# Reading an antibody interface with Cupin, replacement by replacement

The surface of Cupin considered here is a patch of beta strands and adjoining loops, where acidic side chains mingle with hydrophobic ones. The binder is an antibody Fv. None of its versions has been made or assayed; all structures and outcomes are computed.

Target sequence: MSSDSDSDGDTGLDEYAAALADPGLEPGDGEVETAELVVTDDVLVKAFALGPGAELEAHDHPDSTNVFHVLEGTVTVVRGEDEEAIEAPGVVRHDRGVPHGARNETEETVIFTASLCPLPS

Starting Fv: VH: QVQLVESGPALVKPTQTLTLTCSFSGFSLDTEGTAISWIRQPPGKALEWLALIHYRDIPFYSSSLKTRLTISKDTSKSQVVLTMTNMDPVDTATYYCARDRGFFLRNQGGLDLWGRGTLVTVSS VL: QPVLTQPPSASGTPGQRVTISCSGSSSSPNLDNPSWYQQVPGTAPKLLIYGRNKRASGVPDRFSGSKSATSASLAISGLQSEDEADYYCAAVPIDMPGYLVFGGGTKLTVL

Modelled complex:
């Protein structure tokens, strides 16, 4: 990335803190809000905040591995035909071409990141 | 003072490669969260997003057209270039470049500045 | 592929309120950051509404936006003859960064 900004907490950490403080990551019931934390030429990291009852429909990335890092709450992760509740802190890997999605079946906001590599096109 | 200008107009033959340049002024594409998109509009039809390149030179492409498109930028010339291969008469359209300020930073807007557009005609 | 559905046309008389809807598909129902554009024939589109229903600079307050989980709406109150134009919604598929989708457009006629 351009030189000097990298040294004092890198865009990922600052952008993560801003995303958590940003009014745009306070989803209402059934709502999903997002923020892009890291974008490089080969990696995307996107934060997701799911309000109670919110869903992300399952979708695959044929050319990318997708990793969820569960940061707050408990998310129900859809991985292929299986579903699993993952409580923070947690990590879930979705291999290339494996459909994946998420649901919040709790009464609290869920926050996780999705990291894709290589960057989907 | 702040503007985008597309190159052209252009007349191309089927199978040829289209190259369009978007020249911008009055802002920097190095500003975090800033991107340039290309959008086209066939006569009498809807807008169709084609591609985007953001401030870190990372391109994004329409899934239906990705094998035909290449987008790049030259910050020193304040230009963004779109190349589209294998042109066909159905690709006849007005092509726009536009500044995108909302894609990467949630509260900063959408396509907030548009060029005037340039007509690309693909003759049969 | 995400599809955004708009009515192909809308109409109203001066002074009335008109709404234009924009919906995700059953296969990609969630809308991320919908935005609205006005296009007067022969000109480039102009941003009206972005983010969580914010108006772009210079847009009159009679234009407003709203959003539910699966739809967005543009409202024009106090309709004026100069509002006759094509209106497009756009949104990002929630799981595909950099992939912007436009609706099919709504031709608004002011009677």
């Amino acid at each position: 990335m351009s030189s000097d900004s990298d040294s004092d907490g890198d865009t990922g950490l600052d952008e993560y803190a801003a995303a958590l403080a940003d009014p745009g990551l306070e989803p209402g019931d059934g709502e999903v809000e997002t923020a892009e934390l890291v974008v490089t030429d080969d990696v995307l990291v996107k934060a997701f905040a799911l309000g109670p009852g919110a869903e992300l429909e399952a979708h695959d990335h044929p050319d990318s591995t997708n990793v969820f890092h569960v940061l707050e709450g408990t998310v129900t992760v859809v991985r292929g035909e299986d579903e699993e509740a993952i409580e923070a802190p947690g990590v879930v890997r979705h291999d290339r071409g494996v459909p994946h999605g998420a649901r919040n079946e709790t009464e609290e906001t869920v926050i996780f990141t999705a990291s894709l590599c290589p960057l989907p096109s | 003072q702040v503007q985008l200008v597309e190159s052209g107009p252009a007349l191309v033959k089927p199978t040829q490669t289209l190259t369009l340049t978007c020249s911008f002024s009055g802002f920097s594409l190095d500003t975090e969260g800033t991107a340039i998109s290309w959008i086209r509009q066939p006569p009498g039809k809807a807008l169709e997003w084609l591609a985007l390149i953001h401030y870190r030179d990372i391109p994004f492409y329409s899934s239906s057209l990705k094998t035909r498109l290449t987008i790049s930028k030259d910050t020193s010339k304040s230009q963004v270039v779109l190349t589209m291969t294998n042109m066909d008469p159905v690709d006849t359209a007005t092509y726009y470049c536009a500044r995108d300020r909302g894609f990467f930073l949630r509260n900063q807007g959408g396509l907030d500045l548009w060029g005037r557009g340039t007509l690309v005609t693909v003759s049969s | 592929q995400p599809v955004l559905t708009q009515p192909p046309s809308a109409s109203g008389t001066p002074g009335q309120r008109v709404t234009i809807s924009c919906s995700g598909s059953s296969s990609s129902p969630n809308l991320d950051n919908p935005s609205w554009y006005q296009q007067v024939p022969g000109t480039a589109p102009k941003l009206l509404i972005y983010g969580r229903n914010k108006r772009a600079s210079g847009v009159p307050d009679r234009f407003s936006g709203s959003k539910s989980a699966t739809s967005a709406s543009l409202a024009i109150s106090g309709l004026q003859s100069e509002d006759e134009a094509d209106y497009y919604c756009a949104a990002v598929p929630i799981d595909m960064p950099g992939y912007l989708v436009f609706g099919g457009g709504t031709k608004l006629t002011v009677l």

Binder residues carry H: for the heavy chain or L: for the light chain, and target residues have no prefix. Numbering runs sequentially along each chain, without an antibody numbering scheme. Each design is built on, and compared with, the best one so far, called the baseline.

## 1. H:R56->I and L:N30->V

These replacements put branched hydrocarbons into CDR-H2 and CDR-L1. The starting Fv has no reliable placement on Cupin, so the old residues have no known partners. The double mutant is classified, by prediction, as affinity-reducing. It cannot be placed either, leaving the result unexplained, and the starting Fv remains the baseline.

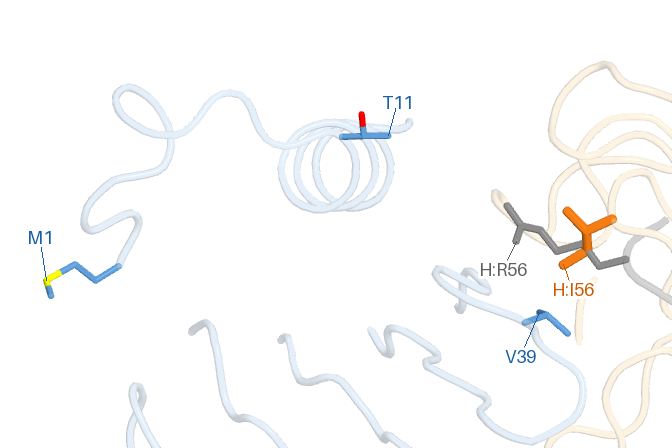
H:R56->I with M1, T11 and V39, showing the old side chain in gray, the new one in orange and target residues in blue. These views use one predicted model apiece and draw its polar contacts as dashes; the description keeps to bonds found in a majority of the models.

## 2. L:D95->T

In CDR-L3, an aspartate with no assignable contacts becomes a neutral threonine. The thing to know about L:D95->T is that it greatly strengthens the predicted interaction. The Fv now takes a definite position, with L:T95 against H59. Removing a negative charge probably eases the approach to this acidic surface. This design becomes the baseline.

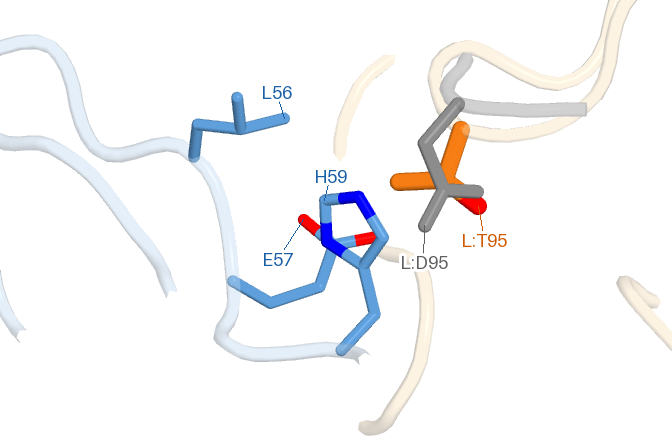
L:D95->T with L56, E57 and H59.

## 3. L:N30->V

L:N30 rests on V32 and hydrogen-bonds to the backbone of E55. With valine in its place, binding is expected to decrease relative to the baseline. Valine still meets V32 but cannot supply the hydrogen bond, and framework residues L:K67 and L:A69 lose touch with E31. The amide may therefore position this whole edge of the light chain. The asparagine stays.

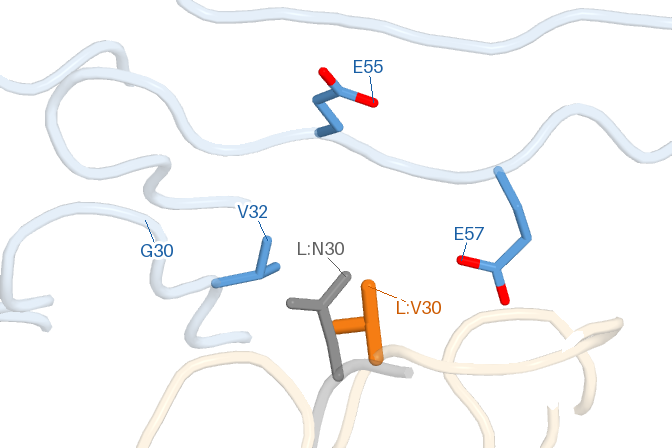
L:N30->V with G30, V32, E55 and E57.

## 4. H:I58->W

H:I58, in CDR-H2, lies across V39, T40 and D41. According to the prediction, tryptophan makes the binder far worse at holding the target. The complex loses its defined arrangement, plausibly because the large ring cannot fit where isoleucine does. The replacement is dropped.

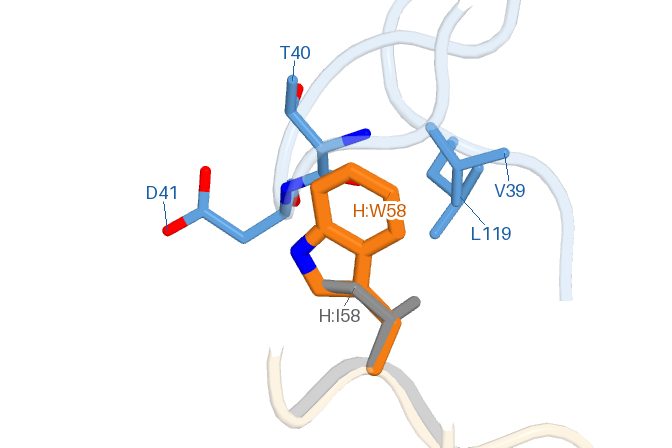
H:I58->W laid onto the baseline pose, with V39, T40, D41 and L119.

## 5. H:I58->T, L:S28->T and L:Y99->F

The isoleucine spanning V39 to D41 turns smaller and polar, alongside conservative changes at L:S28 and L:Y99, which lack steady contacts. Together they leave the modelled hold on the target much looser. No dependable pose emerges. Lost hydrophobic contact at H:58 is a reasonable suspect, although the light-chain changes could also disturb their loops. None is kept.

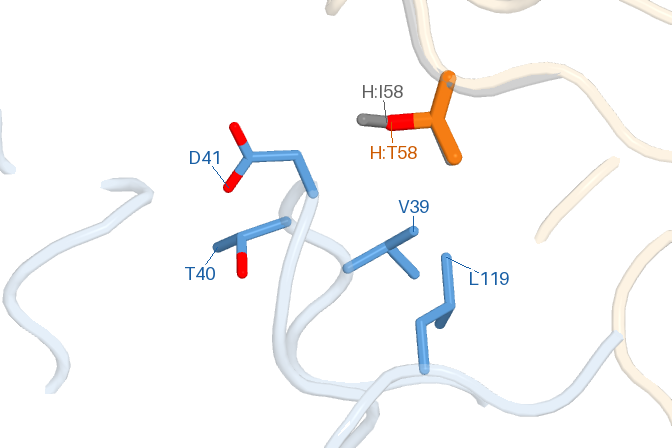
H:I58->T laid onto the baseline pose, with V39, T40, D41 and L119.

## 6. H:F60->I

H:F60, also in CDR-H2, sets its ring against V39. If the binder receives isoleucine here, it is predicted to bind much less strongly. H:I60 finds no lasting partner, and H:I58 leaves V39 and T40 for L119. New polar links from the light chain to E57 and K46 do not compensate. The ring seems to keep this loop seated, and it stays.

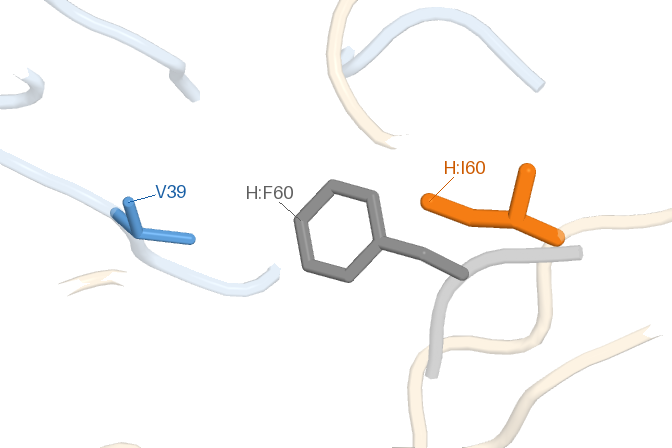
H:F60->I with V39.

## 7. H:E32->R, L:R52->H and L:I94->L

H:E32 in CDR-H1 has no regular partner, whereas L:R52 in CDR-L2 forms salt bridges with E31 and E33. L:I94 in CDR-L3 nestles among V32, T34 and F48, its backbone hydrogen-bonded to K46. The computed classification of this mutant is strongly affinity-reducing. Its placement becomes uncertain. Lost charge at L:52 or altered branching at L:94 could be responsible, and the baseline stands.

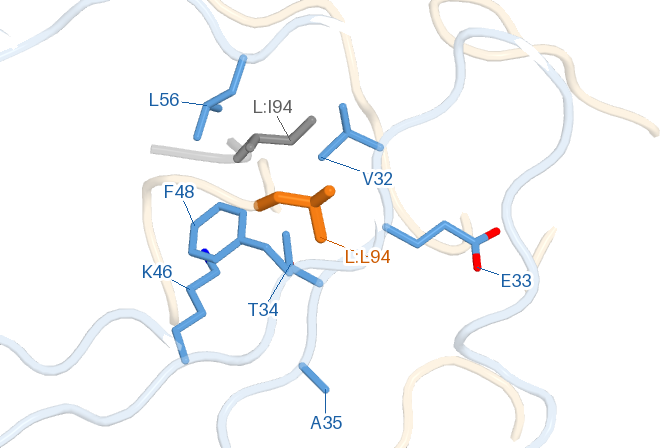
L:I94->L laid onto the baseline pose, with target residues including V32, T34, K46 and F48.

## 8. L:R52->Q, L:I94->W and L:Y99->L

This design neutralizes the partner of E31 and E33, enlarges the residue beside V32, T34 and F48, and shrinks the noncontacting L:Y99. The combination greatly weakens the predicted interaction. Again the Fv has no trustworthy position. Missing salt bridges and crowding at L:94 are both plausible causes, but neither is isolated. All three replacements are discarded.

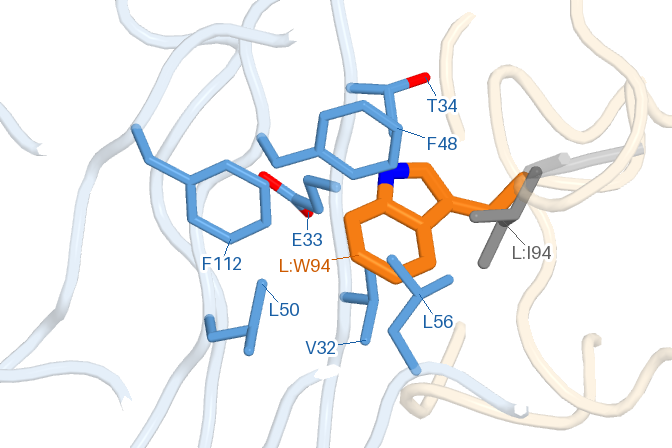
L:I94->W laid onto the baseline pose, with target residues including V32, T34, F48 and L56.

## 9. H:E32->R and L:D32->N

H:E32 makes no steady contact, while L:D32 in CDR-L1 leans on E33 and hydrogen-bonds to both the backbone and side chain of T34. Once both are replaced, binding is expected to fall below the baseline. H:R32 reaches D14 and E15, and H:R106 gains contacts around A18, but L:N32 retains only the bond to the T34 side chain. The gains apparently fail to offset a poorer fit along the strand, so the pair is dropped.

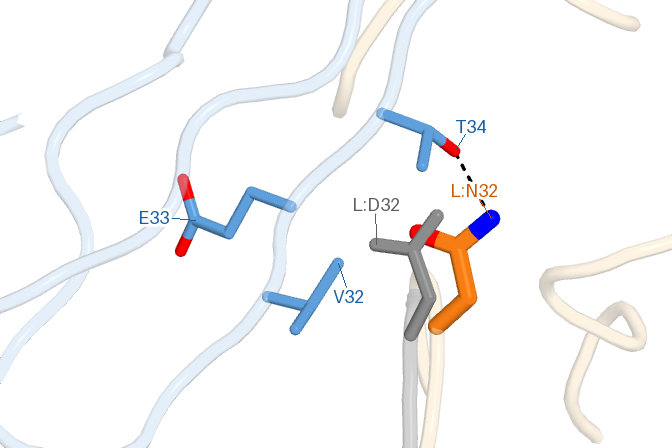
L:D32->N with V32, E33 and T34.

## 10. L:N33->F and L:P97->V

L:N33 in CDR-L1 has no consistent partner, and L:P97 in CDR-L3 touches L44 and P120. According to the prediction, these replacements make the binder better at holding the target. L:F33 covers L25 and E33, while L:V97 meets E36 and L44. The backbones of H:F104 and L:M96 gain hydrogen bonds to E36 and K46 respectively, and L:R52 trades its E31 salt bridge for a bond to the G24 backbone. Added burial and a more adaptable loop may both contribute. Both replacements enter the baseline.

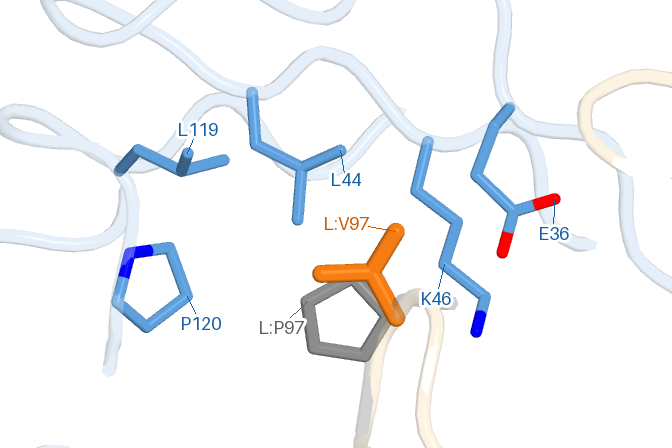
L:P97->V with E36, L44, K46, L119 and P120.

## 11. L:N30->D

L:N30 now hydrogen-bonds to E57 as well as the E55 backbone, and still touches V32. Aspartate leaves the predicted hold far looser than the baseline's. No credible pose remains. Aspartate has nearly the same shape but cannot donate hydrogen bonds, and its charge probably repels the nearby glutamates. The asparagine is retained.

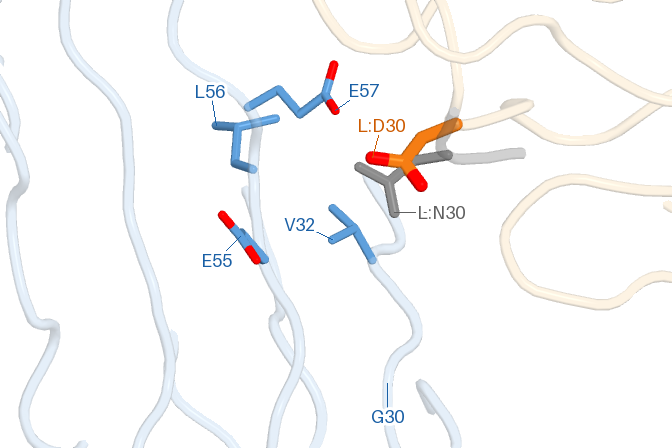
L:N30->D laid onto the baseline pose, with G30, V32, E55, L56 and E57.

## 12. H:F60->Y

This replacement adds a hydroxyl to the ring resting on V39. Edited this way, the binder is expected to bind much less strongly. Tyrosine loses V39 and only grazes L119. Taken with the isoleucine result, this suggests a snug site suited to an unsubstituted aromatic ring. The baseline is unchanged.

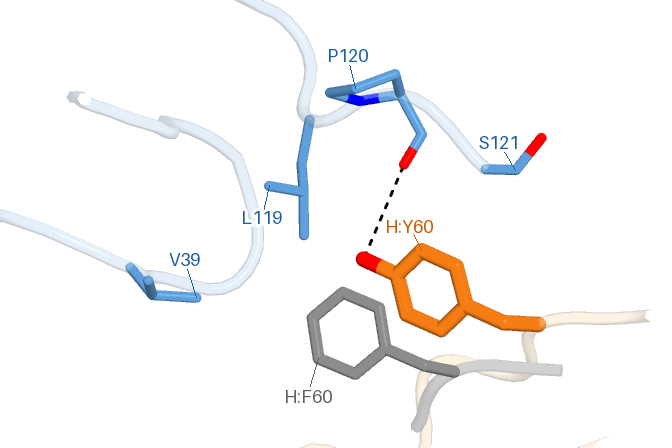
H:F60->Y with V39, L119, P120 and S121.

## 13. L:S27->H and L:D32->H

In CDR-L1, L:S27 skims E57, while L:D32 lies against E33 and T34 and hydrogen-bonds to the latter. The mutant's predicted classification is strongly affinity-reducing. L:H27 adds no new contact, and L:H32 keeps the T34 side chain but loses its backbone and E33. H:N107 gains hydrogen bonds, but H:F104 loses its backbone bond and L:F33 leaves L25. As in design 9, aspartate looks the better match for the strand, though neither design isolates it. Neither histidine is kept.

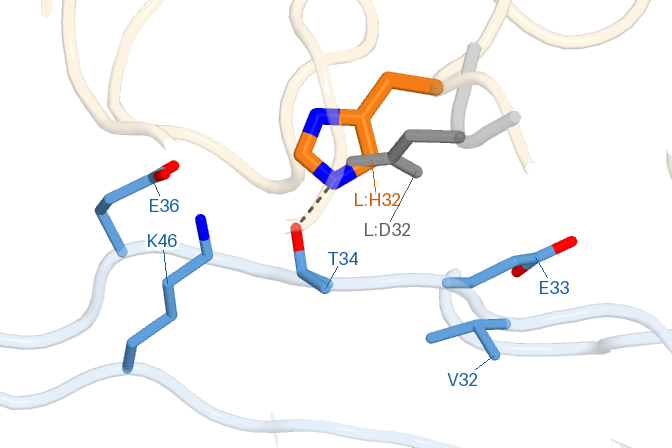
L:D32->H with V32, E33, T34, E36 and K46.

## 14. H:H54->L

H:H54, in CDR-H2, makes only glancing contact with V39. The thing to know about leucine here is that it strengthens the modelled interaction. H:L54 settles against V39, probably because an aliphatic side chain complements valine better than a polar ring does. It is carried forward.

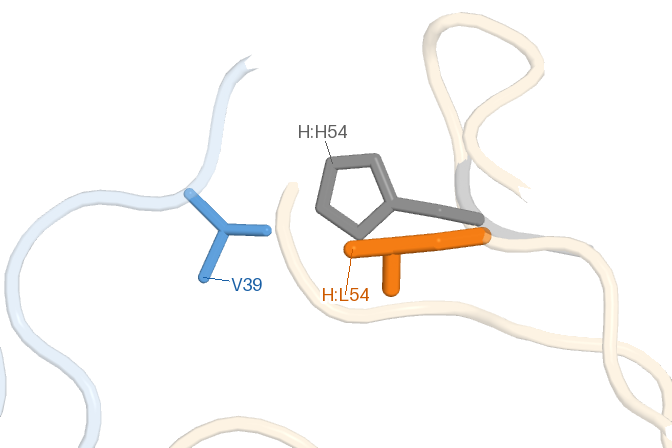
H:H54->L with V39.

## 15. H:R106->P and L:N30->Q

H:R106 in CDR-H3 has no stable contact, whereas L:N30 engages V32, E55 and E57. With this variant, binding is expected to decrease relative to the baseline. Proline brushes T34, and H:F103 gains E36 and V39. Glutamine bonds to the G30 and E55 backbones but gives up V32 and E57, so the longer amide may overshoot its site. The pair is set aside.

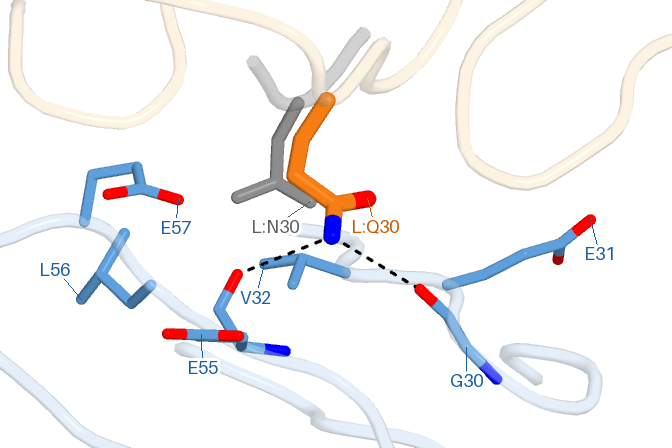
L:N30->Q with target residues including G30, V32, E55 and E57.

## 16. H:R56->N, H:R106->P and L:R52->K

Three arginines are replaced: H:R56 lightly touches V39 and T40, H:R106 lacks a steady partner, and L:R52 pairs with E33. According to the prediction, the trio makes the binder better at holding the target. H:N56 hydrogen-bonds to the V39 backbone, H:P106 sits against A35, and L:K52 preserves the salt bridge. Neighboring heavy-chain residues gain contact with E36, L37 and D41, although H:F104 loses its backbone bond. Shorter side chains may allow closer seating, but the credit cannot be divided. Proline's presence here points to glutamine as the likelier liability in design 15. All three replacements are kept.

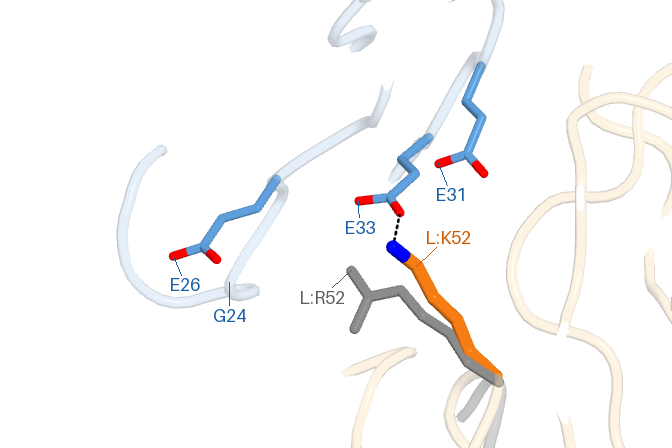
L:R52->K with G24, E26, E31 and E33.

## What this surface asks of a binder

Design 16 is the best overall, with predicted binding far above that of the start. It carries H:H54->L, H:R56->N, H:R106->P, L:N33->F, L:R52->K, L:D95->T and L:P97->V.

Final Fv: VH: QVQLVESGPALVKPTQTLTLTCSFSGFSLDTEGTAISWIRQPPGKALEWLALILYNDIPFYSSSLKTRLTISKDTSKSQVVLTMTNMDPVDTATYYCARDRGFFLPNQGGLDLWGRGTLVTVSS VL: QPVLTQPPSASGTPGQRVTISCSGSSSSPNLDFPSWYQQVPGTAPKLLIYGKNKRASGVPDRFSGSKSATSASLAISGLQSEDEADYYCAAVPITMVGYLVFGGGTKLTVL

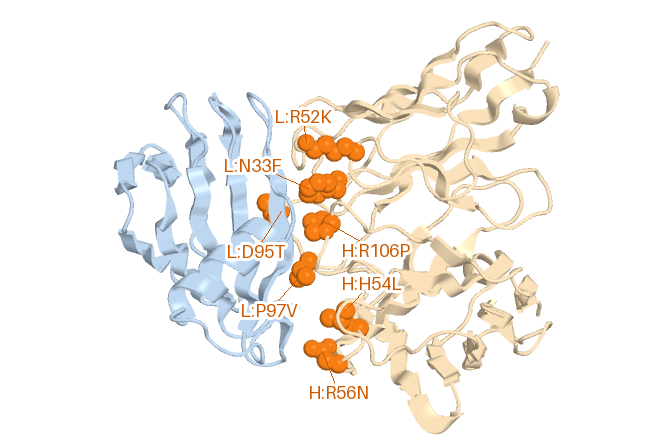
The final complex, with Cupin in pale blue, the Fv in pale orange and side chains that differ from the start as orange spheres.

On the heavy chain, the predictions favor a closely fitted hydrophobic cluster around V39: leucine at H:54, isoleucine at H:58 and phenylalanine at H:60. H:N56 adds a backbone contact, and CDR-H3 extends the nonpolar cover from A35 to L37.

On the light chain, they favor a neutral threonine at L:95 beside H59 and a short hydrogen-bond-donating amide at L:30. Evidence from combined replacements also supports aspartate at L:32 for T34, a positive charge at L:52 for E33, isoleucine at L:94, and nonpolar side chains at L:33 and L:97.

They disfavor negative charge at L:30 or L:95, great bulk at H:58, and either removing or hydroxylating the ring at H:60. On this surface, even a conservative replacement can carry a large predicted cost.